Mutating a nanobody against ribosome hibernation promoting factor

The target was ribosome hibernation promoting factor from Pseudomonadota: MQIPLQVTFRDIEHSDAVETRIREKAEKLQRYYDRIMGCRVVVEMPQRHKHQGKLHSVRIDLTVPGAELVANHTQHEDVYVAIRDAFDAMSRQLEDFARKQRGEVKTHTAPGGR

The starting binder was a nanobody, numbered here sequentially along its chain rather than by an antibody scheme: QVQLQESGGGLVQAGGSLRLSCAASGNISSIESMGWYRQAPGKEREFVASIAAGGSIKYADSVKGRFTISRDNAKNTVYLQMNSLKPEDTAVYYCAVVLPGALGFDFSIIYWGQGTQVTVSS

Predicted complex (target, then binder):
């Protein structure tokens, strides 16, 4: 099953290889939640030649019923590492969101635990 | 999860006033910001106003001077006072509440209300 995916490159050259990697990562998000309605990813390099290194920033907006989950500032000199880190963070956030939506956080242990 | 309850919409004549409110409830540890968006038929949802936890307020240019956003931190409630209403203000108004995600400040969750209709007749 494919989710709708939109990938935007800002202030860097478009790369089919990067877009392919993003699509692969986005499709794996369905492992954590089966009601994903859409995914928007922005890849940018907003500051070139004015600072140490060239840092990529990856933003992920994941649309689910009633909410949007947003992973904002993931920066790295290697764009593939930035993508990995952003999607790893989103996966953890999505898993937590799904658990809370099902009520698992507080249904088995009331005080101080799960 | 977080539930949003919007109220205060309705039908009003041009030049009139309405006050919208939106109360957030559920598993809320903190709120980064609260705000309002609106969507007229056939148009994209547009930003109206927001108020951050630190008190910073932003307005869309089209509503500055006519709309006032405020919040009650104790009730996790945001208000939108809409004065001098015009027919172009007609839209469904959506409350938006931004919470930090489970992993901290680099991640956020935006909850959306179901919307409340505001209709301004000429």
């Amino acid at each position: 099953m494919q989710i709708p995916l939109q990938v935007t490159f800002r202030d860097i050259e478009h790369s089919d290889a990067v877009e392919t990697r993003i699509r692969e990562k986005a499709e794996k998000l369905q492992r954590y939640y089966d009601r994903i309605m859409g995914c928007r990813v922005v890849v940018e390099m907003p500051q070139r030649h004015k600072h140490q290194g060239k840092l990529h920033s990856v933003r992920i907006d994941l649309t689910v019923p009633g909410a949007e989950l947003v992973a904002n500032h993931t920066q790295h000199e290697d764009v593939y590492v930035a993508i990995r880190d952003a999607f790893d963070a989103m996966s953890r956030q999505l898993e937590d969101f799904a658990r809370k939506q099902r009520g698992e956080v507080k249904t088995h242990t009331a005080p101080g635990g799960r | 999860q977080v539930q949003l309850q919007e109220s205060g919409g309705g039908l009003v004549q041009a030049g009139g006033s309405l006050r919208l409110s939106c109360a957030a409830s559920g598993n809320i540890s903190s709120i980064e910001s609260m705000g309002w968006y609106r969507q007229a038929p056939g148009k994209e949802r547009e930003f109206v106003a927001s108020i951050a936890a630190g008190g910073s307020i932003k307005y869309a240019d089209s509503v500055k001077g006519r709309f006032t956003i405020s919040r009650d931190n104790a009730k996790n409630t945001v208000y939108l006072q809409m004065n001098s209403l015009k027919p172009e203000d007609t839209a469904v108004y959506y409350c938006a509440v931004v919470l930090p995600g489970a992993l901290g400040f680099d991640f956020s969750i935006i909850y959306w209300g179901q919307g409340t209709q505001v209709t301004v007749s000429s």

All structures, and all gains, losses and ties, were computed rather than measured.

The first variant combined Asp106→Gly and Tyr111→Ser in CDR3, the binder's third antigen-binding loop. Against the starting baseline, it was predicted to lose heavily on affinity. Asp106 had made a backbone hydrogen bond with target Asn72, and Tyr111 had rested against target Ala67 and Phe97. The variant could not be placed reliably on the target, and neither mutation could be blamed alone.

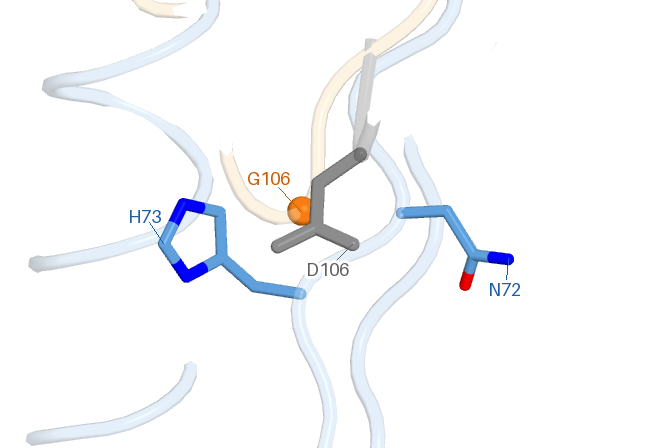
Asp106→Gly near target Asn72 and His73, with the old side chain in gray, the new in orange and target residues in blue. Here and below, any dashes link polar atoms that lie close in one sampled model; the discussion ignores those that don't recur across predictions.

After Gly101→Trp and Ile110→Asn, both in CDR3, predicted binding was sharply reduced. Gly101 had only grazed target Gln93, while Ile110 had paired its backbone with target Glu68 and leaned on Val70. Added bulk at one position or lost hydrophobic contact at the other might have hurt, but there was no dependable structure to consult.

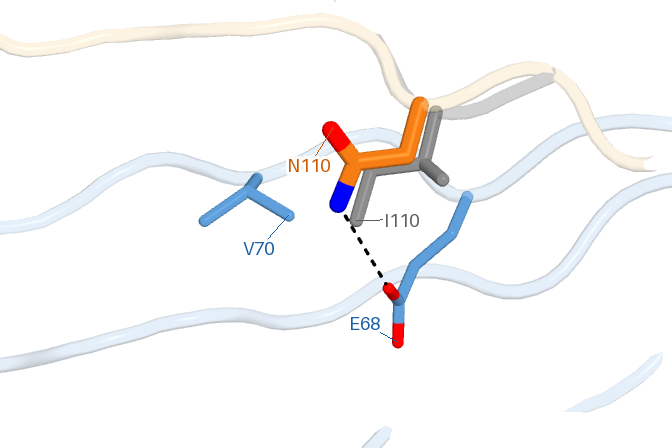
Ile110→Asn beside target Glu68 and Val70.

The CDR3 variant Leu103→Gly showed essentially no change in computed affinity and was not kept. Leucine had touched Ala89 and Arg92 on the target's helix, whereas glycine made no lasting contact, and binder Ile109 also let go of target Leu69. Despite its place at the interface, the leucine apparently contributed little overall.

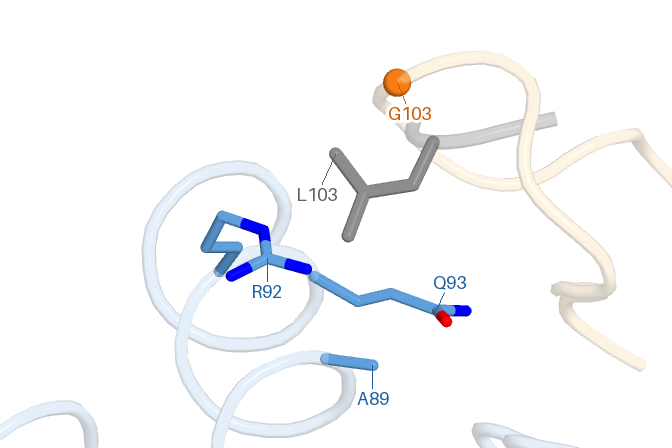
Leu103→Gly with target Ala89, Arg92 and Gln93.

With Ser108→Ile and Ile109→Arg in CDR3, the nanobody was expected to bind far more weakly than the baseline. Ser108 had bonded backbone to backbone with Val70 on a target strand, and Ile109 had sat against neighboring Leu69. A charged arginine could have been a poor partner for that leucine, but the pair gave no trustworthy model of the complex.

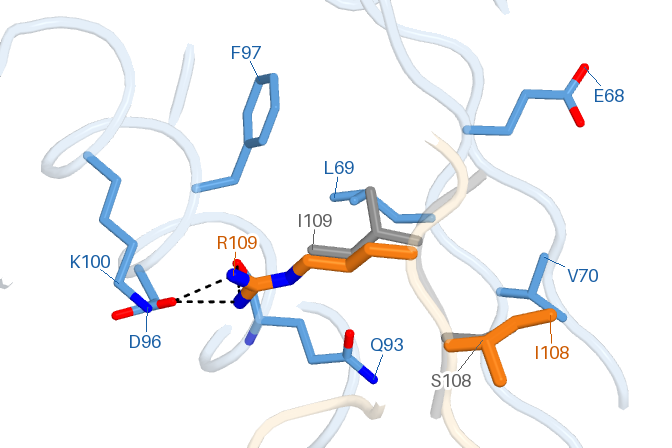
Ser108→Ile and Ile109→Arg among target residues including Leu69, Val70, Gln93 and Phe97.

Against the baseline, the CDR3 variant Ala102→Tyr roughly tied on predicted affinity. Alanine had touched Asp96 on the target's helix, and tyrosine reached Gln93 as well. There seemed to be room for a ring but no reward for it, so alanine stayed.

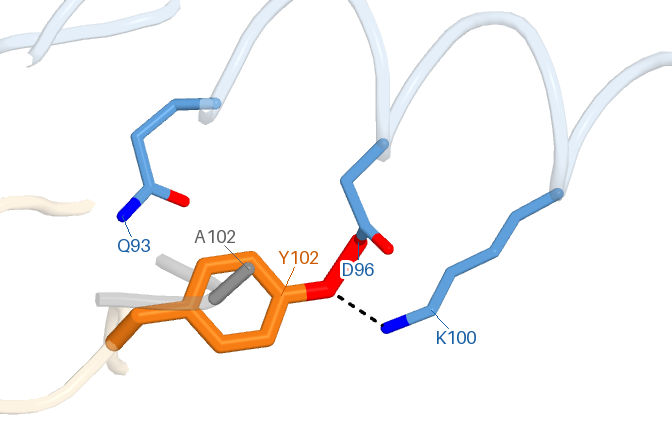
Ala102→Tyr with target Gln93, Asp96 and Lys100.

After Phe107→Val and Ser108→Thr in CDR3, modelled binding improved. Valine kept phenylalanine's contacts with target Ala71, Ala89 and Gln93 and added Val70, while threonine preserved the backbone bond to Val70. Binder Ile109 gained contact with target Gln93, although Asp106 lost its bond to target Asn72 and Ile110 its contact with Val70. The smaller valine may have fitted better between strand and helix, but this variant did not separate the two mutations. Both entered the baseline.

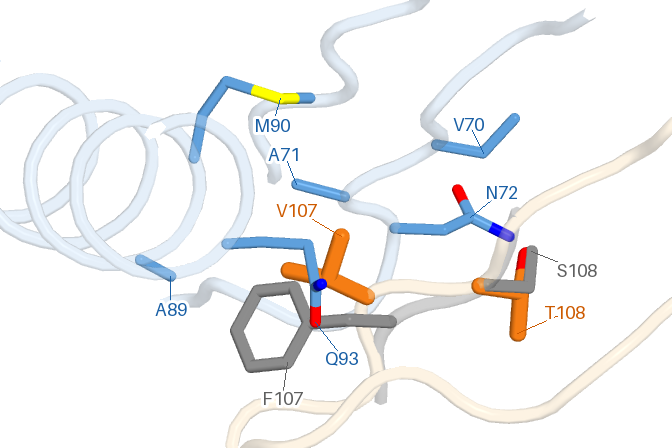
Phe107→Val and Ser108→Thr with target residues including Val70, Ala71, Ala89 and Gln93.

The variant pairing Ala102→Gly with Tyr111→Glu, both in CDR3, showed a loss in computed affinity. Glycine kept the backbone hydrogen bond that Ala102 now made to target Gln93. Glutamate, however, only brushed target Gly66 and Ala67, where tyrosine had lain against Ala67 and Phe97. In the binder's framework, Trp112 gained contact with Ala67, but Gln1 lost its hold on target Phe97, Lys100 and Gln101. The missing ring was a plausible, unproven cause.

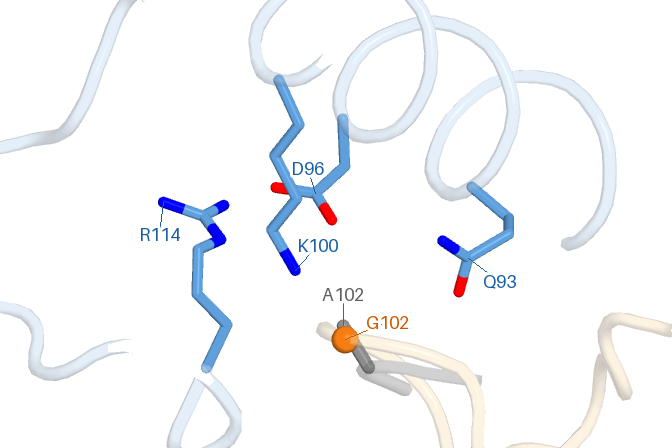
Ala102→Gly with target Gln93, Asp96, Lys100 and Arg114.

The CDR3 variant Phe105→Ile was expected to bind more tightly than the baseline. Phenylalanine had made no consistent contact, whereas isoleucine settled against Ala89, Arg92 and Gln93 on the target's helix. Arginine and glutamine have hydrocarbon stems below their polar tips, which together with alanine may have suited a compact, branched hydrophobic side chain. Ile105 was carried forward.

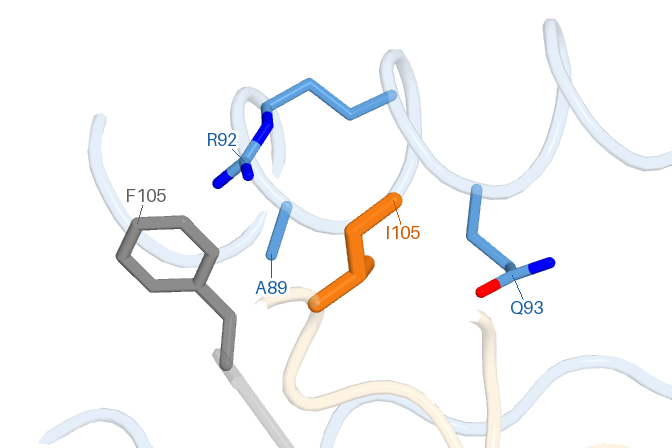
Phe105→Ile with target Ala89, Arg92 and Gln93, the old binder laid onto the new pose.

Against this new baseline, Ile105→Ser lost on predicted affinity. Serine merely skimmed target Ala89 and Gln93 and no longer reached Arg92, and binder Asp106 lost the hydrogen bond it had been making to target His73. A small polar group probably could not cover the helix as isoleucine had.

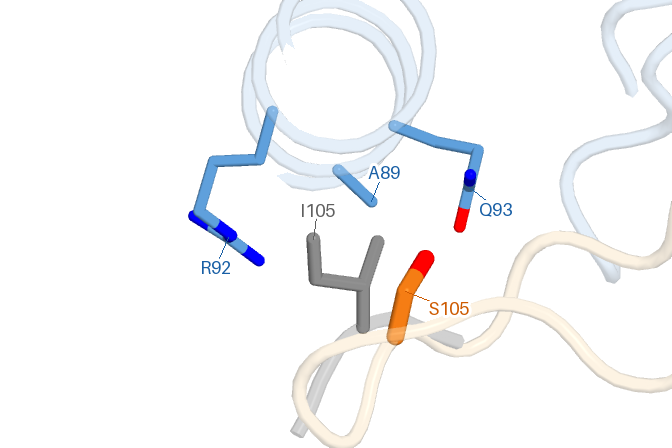
Ile105→Ser with target Ala89, Arg92 and Gln93.

Predicted binding after Ile105→Glu was reduced. Glutamate gave up isoleucine's place on the helix and found no stable partner, not even the target's positively charged Arg92. The bond from binder Asp106 to target His73 disappeared again. Taken with serine, this suggested that position 105 relied on hydrophobic fit.

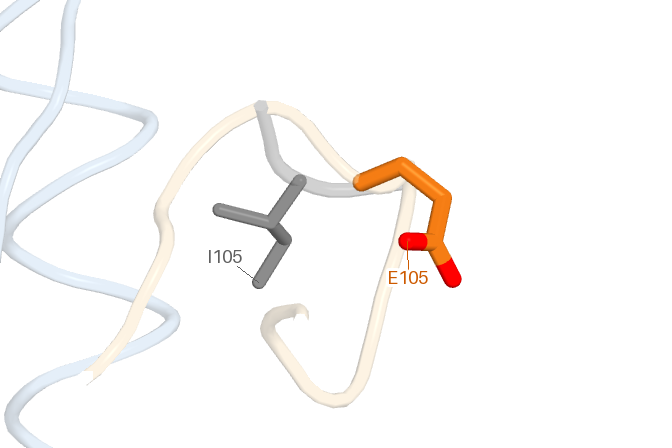
Ile105→Glu, the old binder laid onto the new pose, with no target residue close enough to be drawn.

The CDR3 variant with Ala102→Tyr and Gly104→Gln showed a large loss in modelled affinity. Tyrosine kept the backbone bond to target Gln93 and lay against Arg92, Gln93 and Asp96. Gln104 lost glycine's faint contact with Arg92. Meanwhile, binder Ile105 came away from Arg92 and Gln93, and Asp106 lost its bond to target His73. Tyrosine's earlier tie hinted that the loop needed glycine's flexibility, but that tie predated Ile105, which the ring might have displaced.

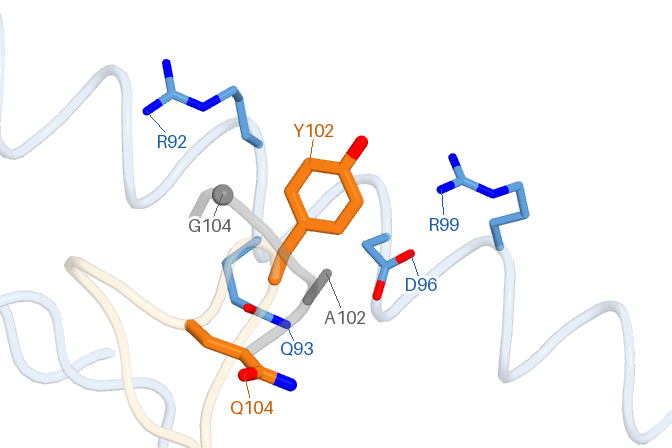
Ala102→Tyr and Gly104→Gln with target Arg92, Gln93, Asp96 and Arg99.

With Asp106→Asn and Ile110→Thr in CDR3, weaker binding than the baseline's was expected. Aspartate had nestled against target His73 and hydrogen-bonded to it, while neutral asparagine only grazed target Val70, Ala71 and Asn72. Thr110 retained the backbone bond to target Glu68. The contacts pointed toward position 106, although a cost from threonine could not be excluded.

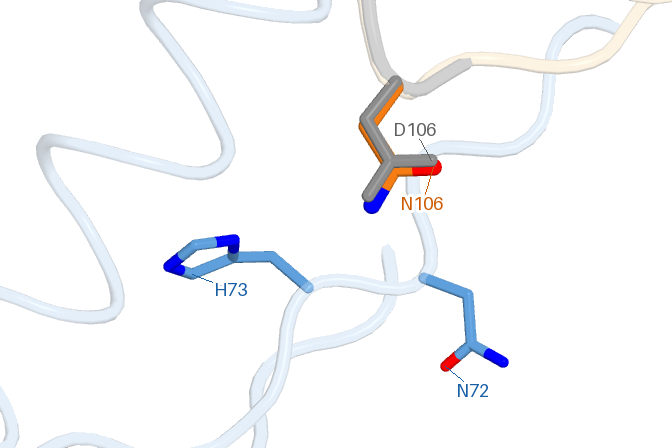
Asp106→Asn beside target Asn72 and His73.

Against the baseline, the CDR3 variant with Ala102→Pro and Ile110→Thr lost badly on predicted affinity. Thr110 again held its backbone bond to target Glu68, but proline lost alanine's bond to target Gln93 and sat only loosely by the helix. Binder Leu103 gained contact with target Arg92, while Val107 parted from target Leu69. Proline restricts the backbone and lacks an amide hydrogen, either of which might have contributed.

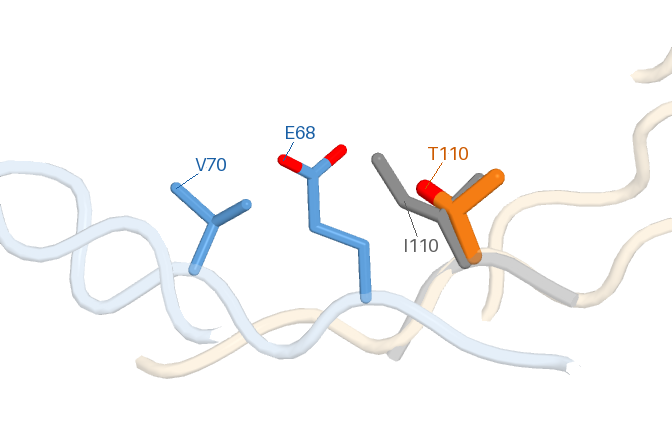
Ile110→Thr beside target Glu68 and Val70.

After Asn27→Tyr in CDR1 and Gly101→Ser in CDR3, computed binding fell steeply. Position 27 made no persistent contact before or after, and serine lost glycine's light touch on target Gln93. Further along the binder, Ala102 and Asp106 lost their hydrogen bonds to target Gln93 and His73, and Ile109 left target Leu69. That pattern suggested a disturbed CDR3, though neither mutation was tested alone.

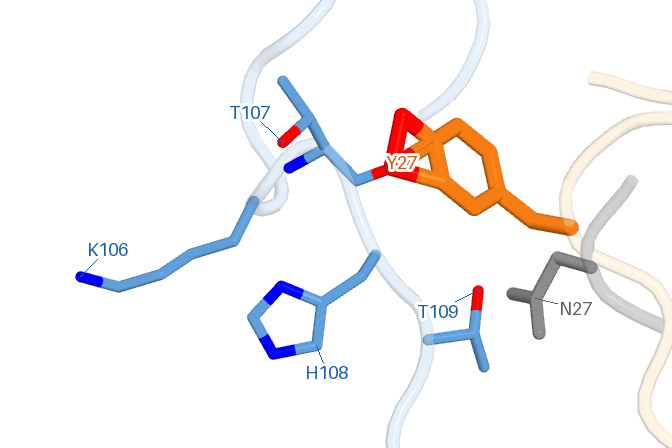
Asn27→Tyr with the target's Lys106, Thr107, His108 and Thr109.

The CDR3 variant Tyr111→Lys showed a loss in predicted affinity. Tyrosine had covered target Ala67 and Phe97, whereas lysine scarcely reached Gly66 and Ala67. This single mutation supported what serine and glutamate had hinted at in pairs: the nonpolar patch seemed to prefer an aromatic ring to a small or charged side chain.

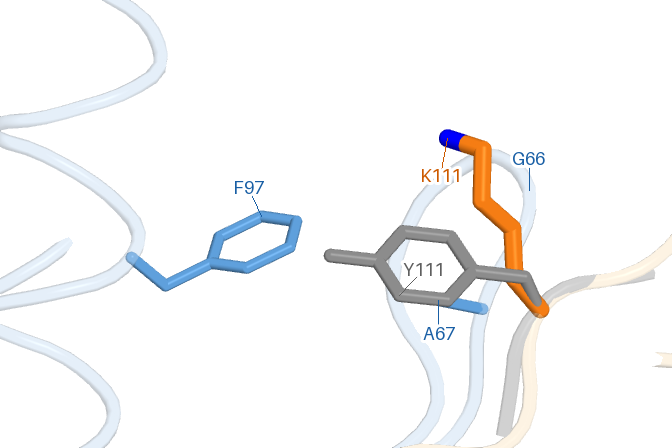
Tyr111→Lys with target Gly66, Ala67 and Phe97.

The variant combining Ala102→Pro and Asp106→Asn in CDR3 was expected to bind much more weakly than the baseline. Proline lost the backbone bond to target Gln93 and asparagine the bond to target His73, leaving only glancing contacts. Each mutation had shed the same bond in its earlier pairing, but their shares of the cost remained unknown.

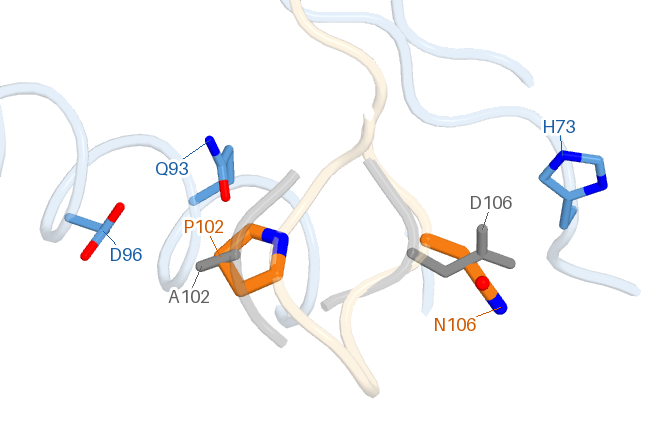
Ala102→Pro and Asp106→Asn with target His73, Gln93 and Asp96.

Against the baseline, Val107→Phe, which restored the original CDR3 residue, lost by a wide margin on predicted affinity. Valine had bridged Leu69, Val70 and Ala71 on the target's strand and Ala89, Met90 and Gln93 on its helix. Phenylalanine kept only Ala71, Met90 and Gln93. Binder Leu103 regained target Arg92 and Asp106 its backbone bond to target Asn72, but Ile105 lost Arg92 and Gln93, and Tyr111 lost target Phe97. The ring appeared too bulky for this groove, and with Thr108 unchanged, the comparison isolated valine's advantage in this background.

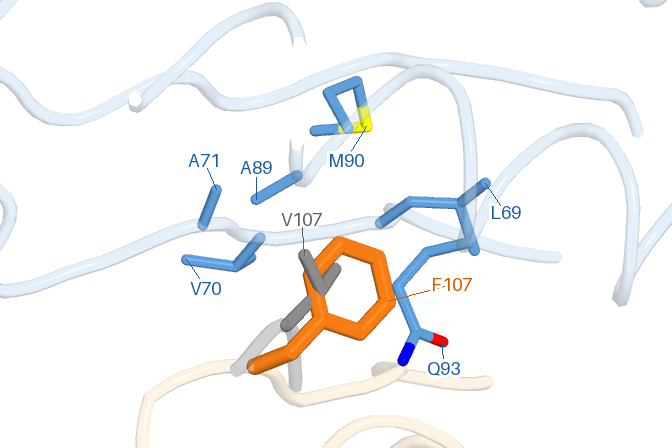
Val107→Phe with target Leu69, Val70, Ala71, Ala89, Met90 and Gln93.

Modelled binding after Gly101→Tyr in CDR3 was greatly reduced. Tyrosine made fuller contact with target Gln93 than glycine had, yet binder Ala102 lost its bond to that residue and Asp106 its bond to target His73. Since the variants containing tryptophan and even small serine here had also fared poorly, the loop may have needed a shape that glycine adopts most easily.

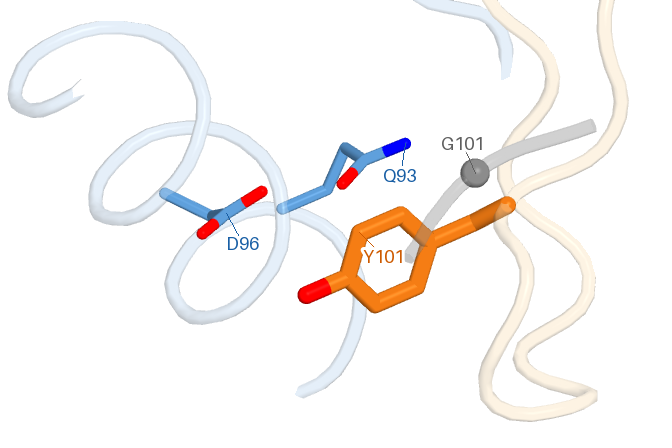
Gly101→Tyr with target Gln93 and Asp96.

The CDR3 variant Thr108→Asn showed no real change in computed affinity, and threonine stayed. Both residues made the same backbone bond with target Val70, as serine had, suggesting that the main chain did most of the work here.

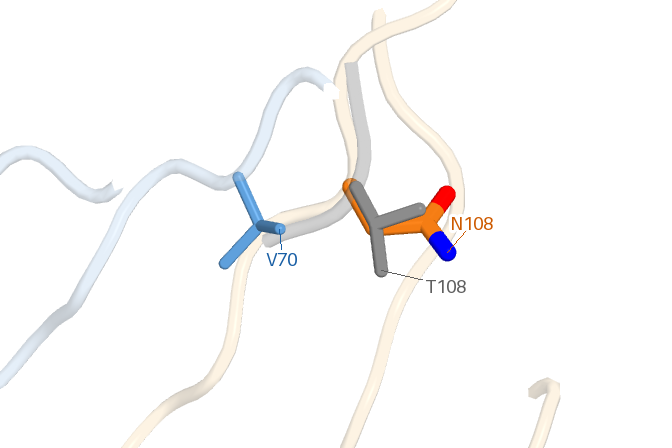
Thr108→Asn beside target Val70.

The best design overall carried Phe105→Ile, Phe107→Val and Ser108→Thr. It was predicted to bind far better than the starting nanobody, and its interface was modelled with confidence.

Its sequence was: QVQLQESGGGLVQAGGSLRLSCAASGNISSIESMGWYRQAPGKEREFVASIAAGGSIKYADSVKGRFTISRDNAKNTVYLQMNSLKPEDTAVYYCAVVLPGALGIDVTIIYWGQGTQVTVSS

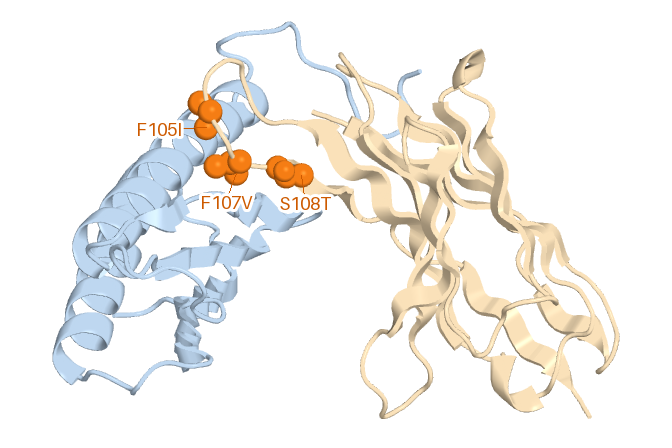
The whole final complex, with the target in pale blue, the binder in pale orange and side chains that differ from the start as orange spheres.

For this target, the predictions favored a CDR3 that ran alongside the strand while fitting side chains against the neighboring helix. Binder Thr108, Ile110 and framework Trp112 paired their backbones with target Val70, Glu68 and Gly66. Compact, branched hydrophobic residues did best at 105 and 107, with isoleucine on target Ala89, Arg92 and Gln93, and valine between strand and helix. Binder Ile109 covered target Leu69, the aromatic Tyr111 lay on Ala67 and Phe97, and framework Gln1 held the helix around Phe97 and Lys100.

On less direct evidence from paired mutations, the predictions also favored aspartate at binder position 106, facing target His73, and a backbone at 102 able to bond with target Gln93. Glycine at 103, tyrosine at 102 and asparagine at 108 were each tolerated alone in the baselines where they were tried, without benefit. The choices to avoid were phenylalanine at 105 or 107, polar or charged residues at 105, giving up the ring at 111, replacing Gly101 and, probably, proline at 102.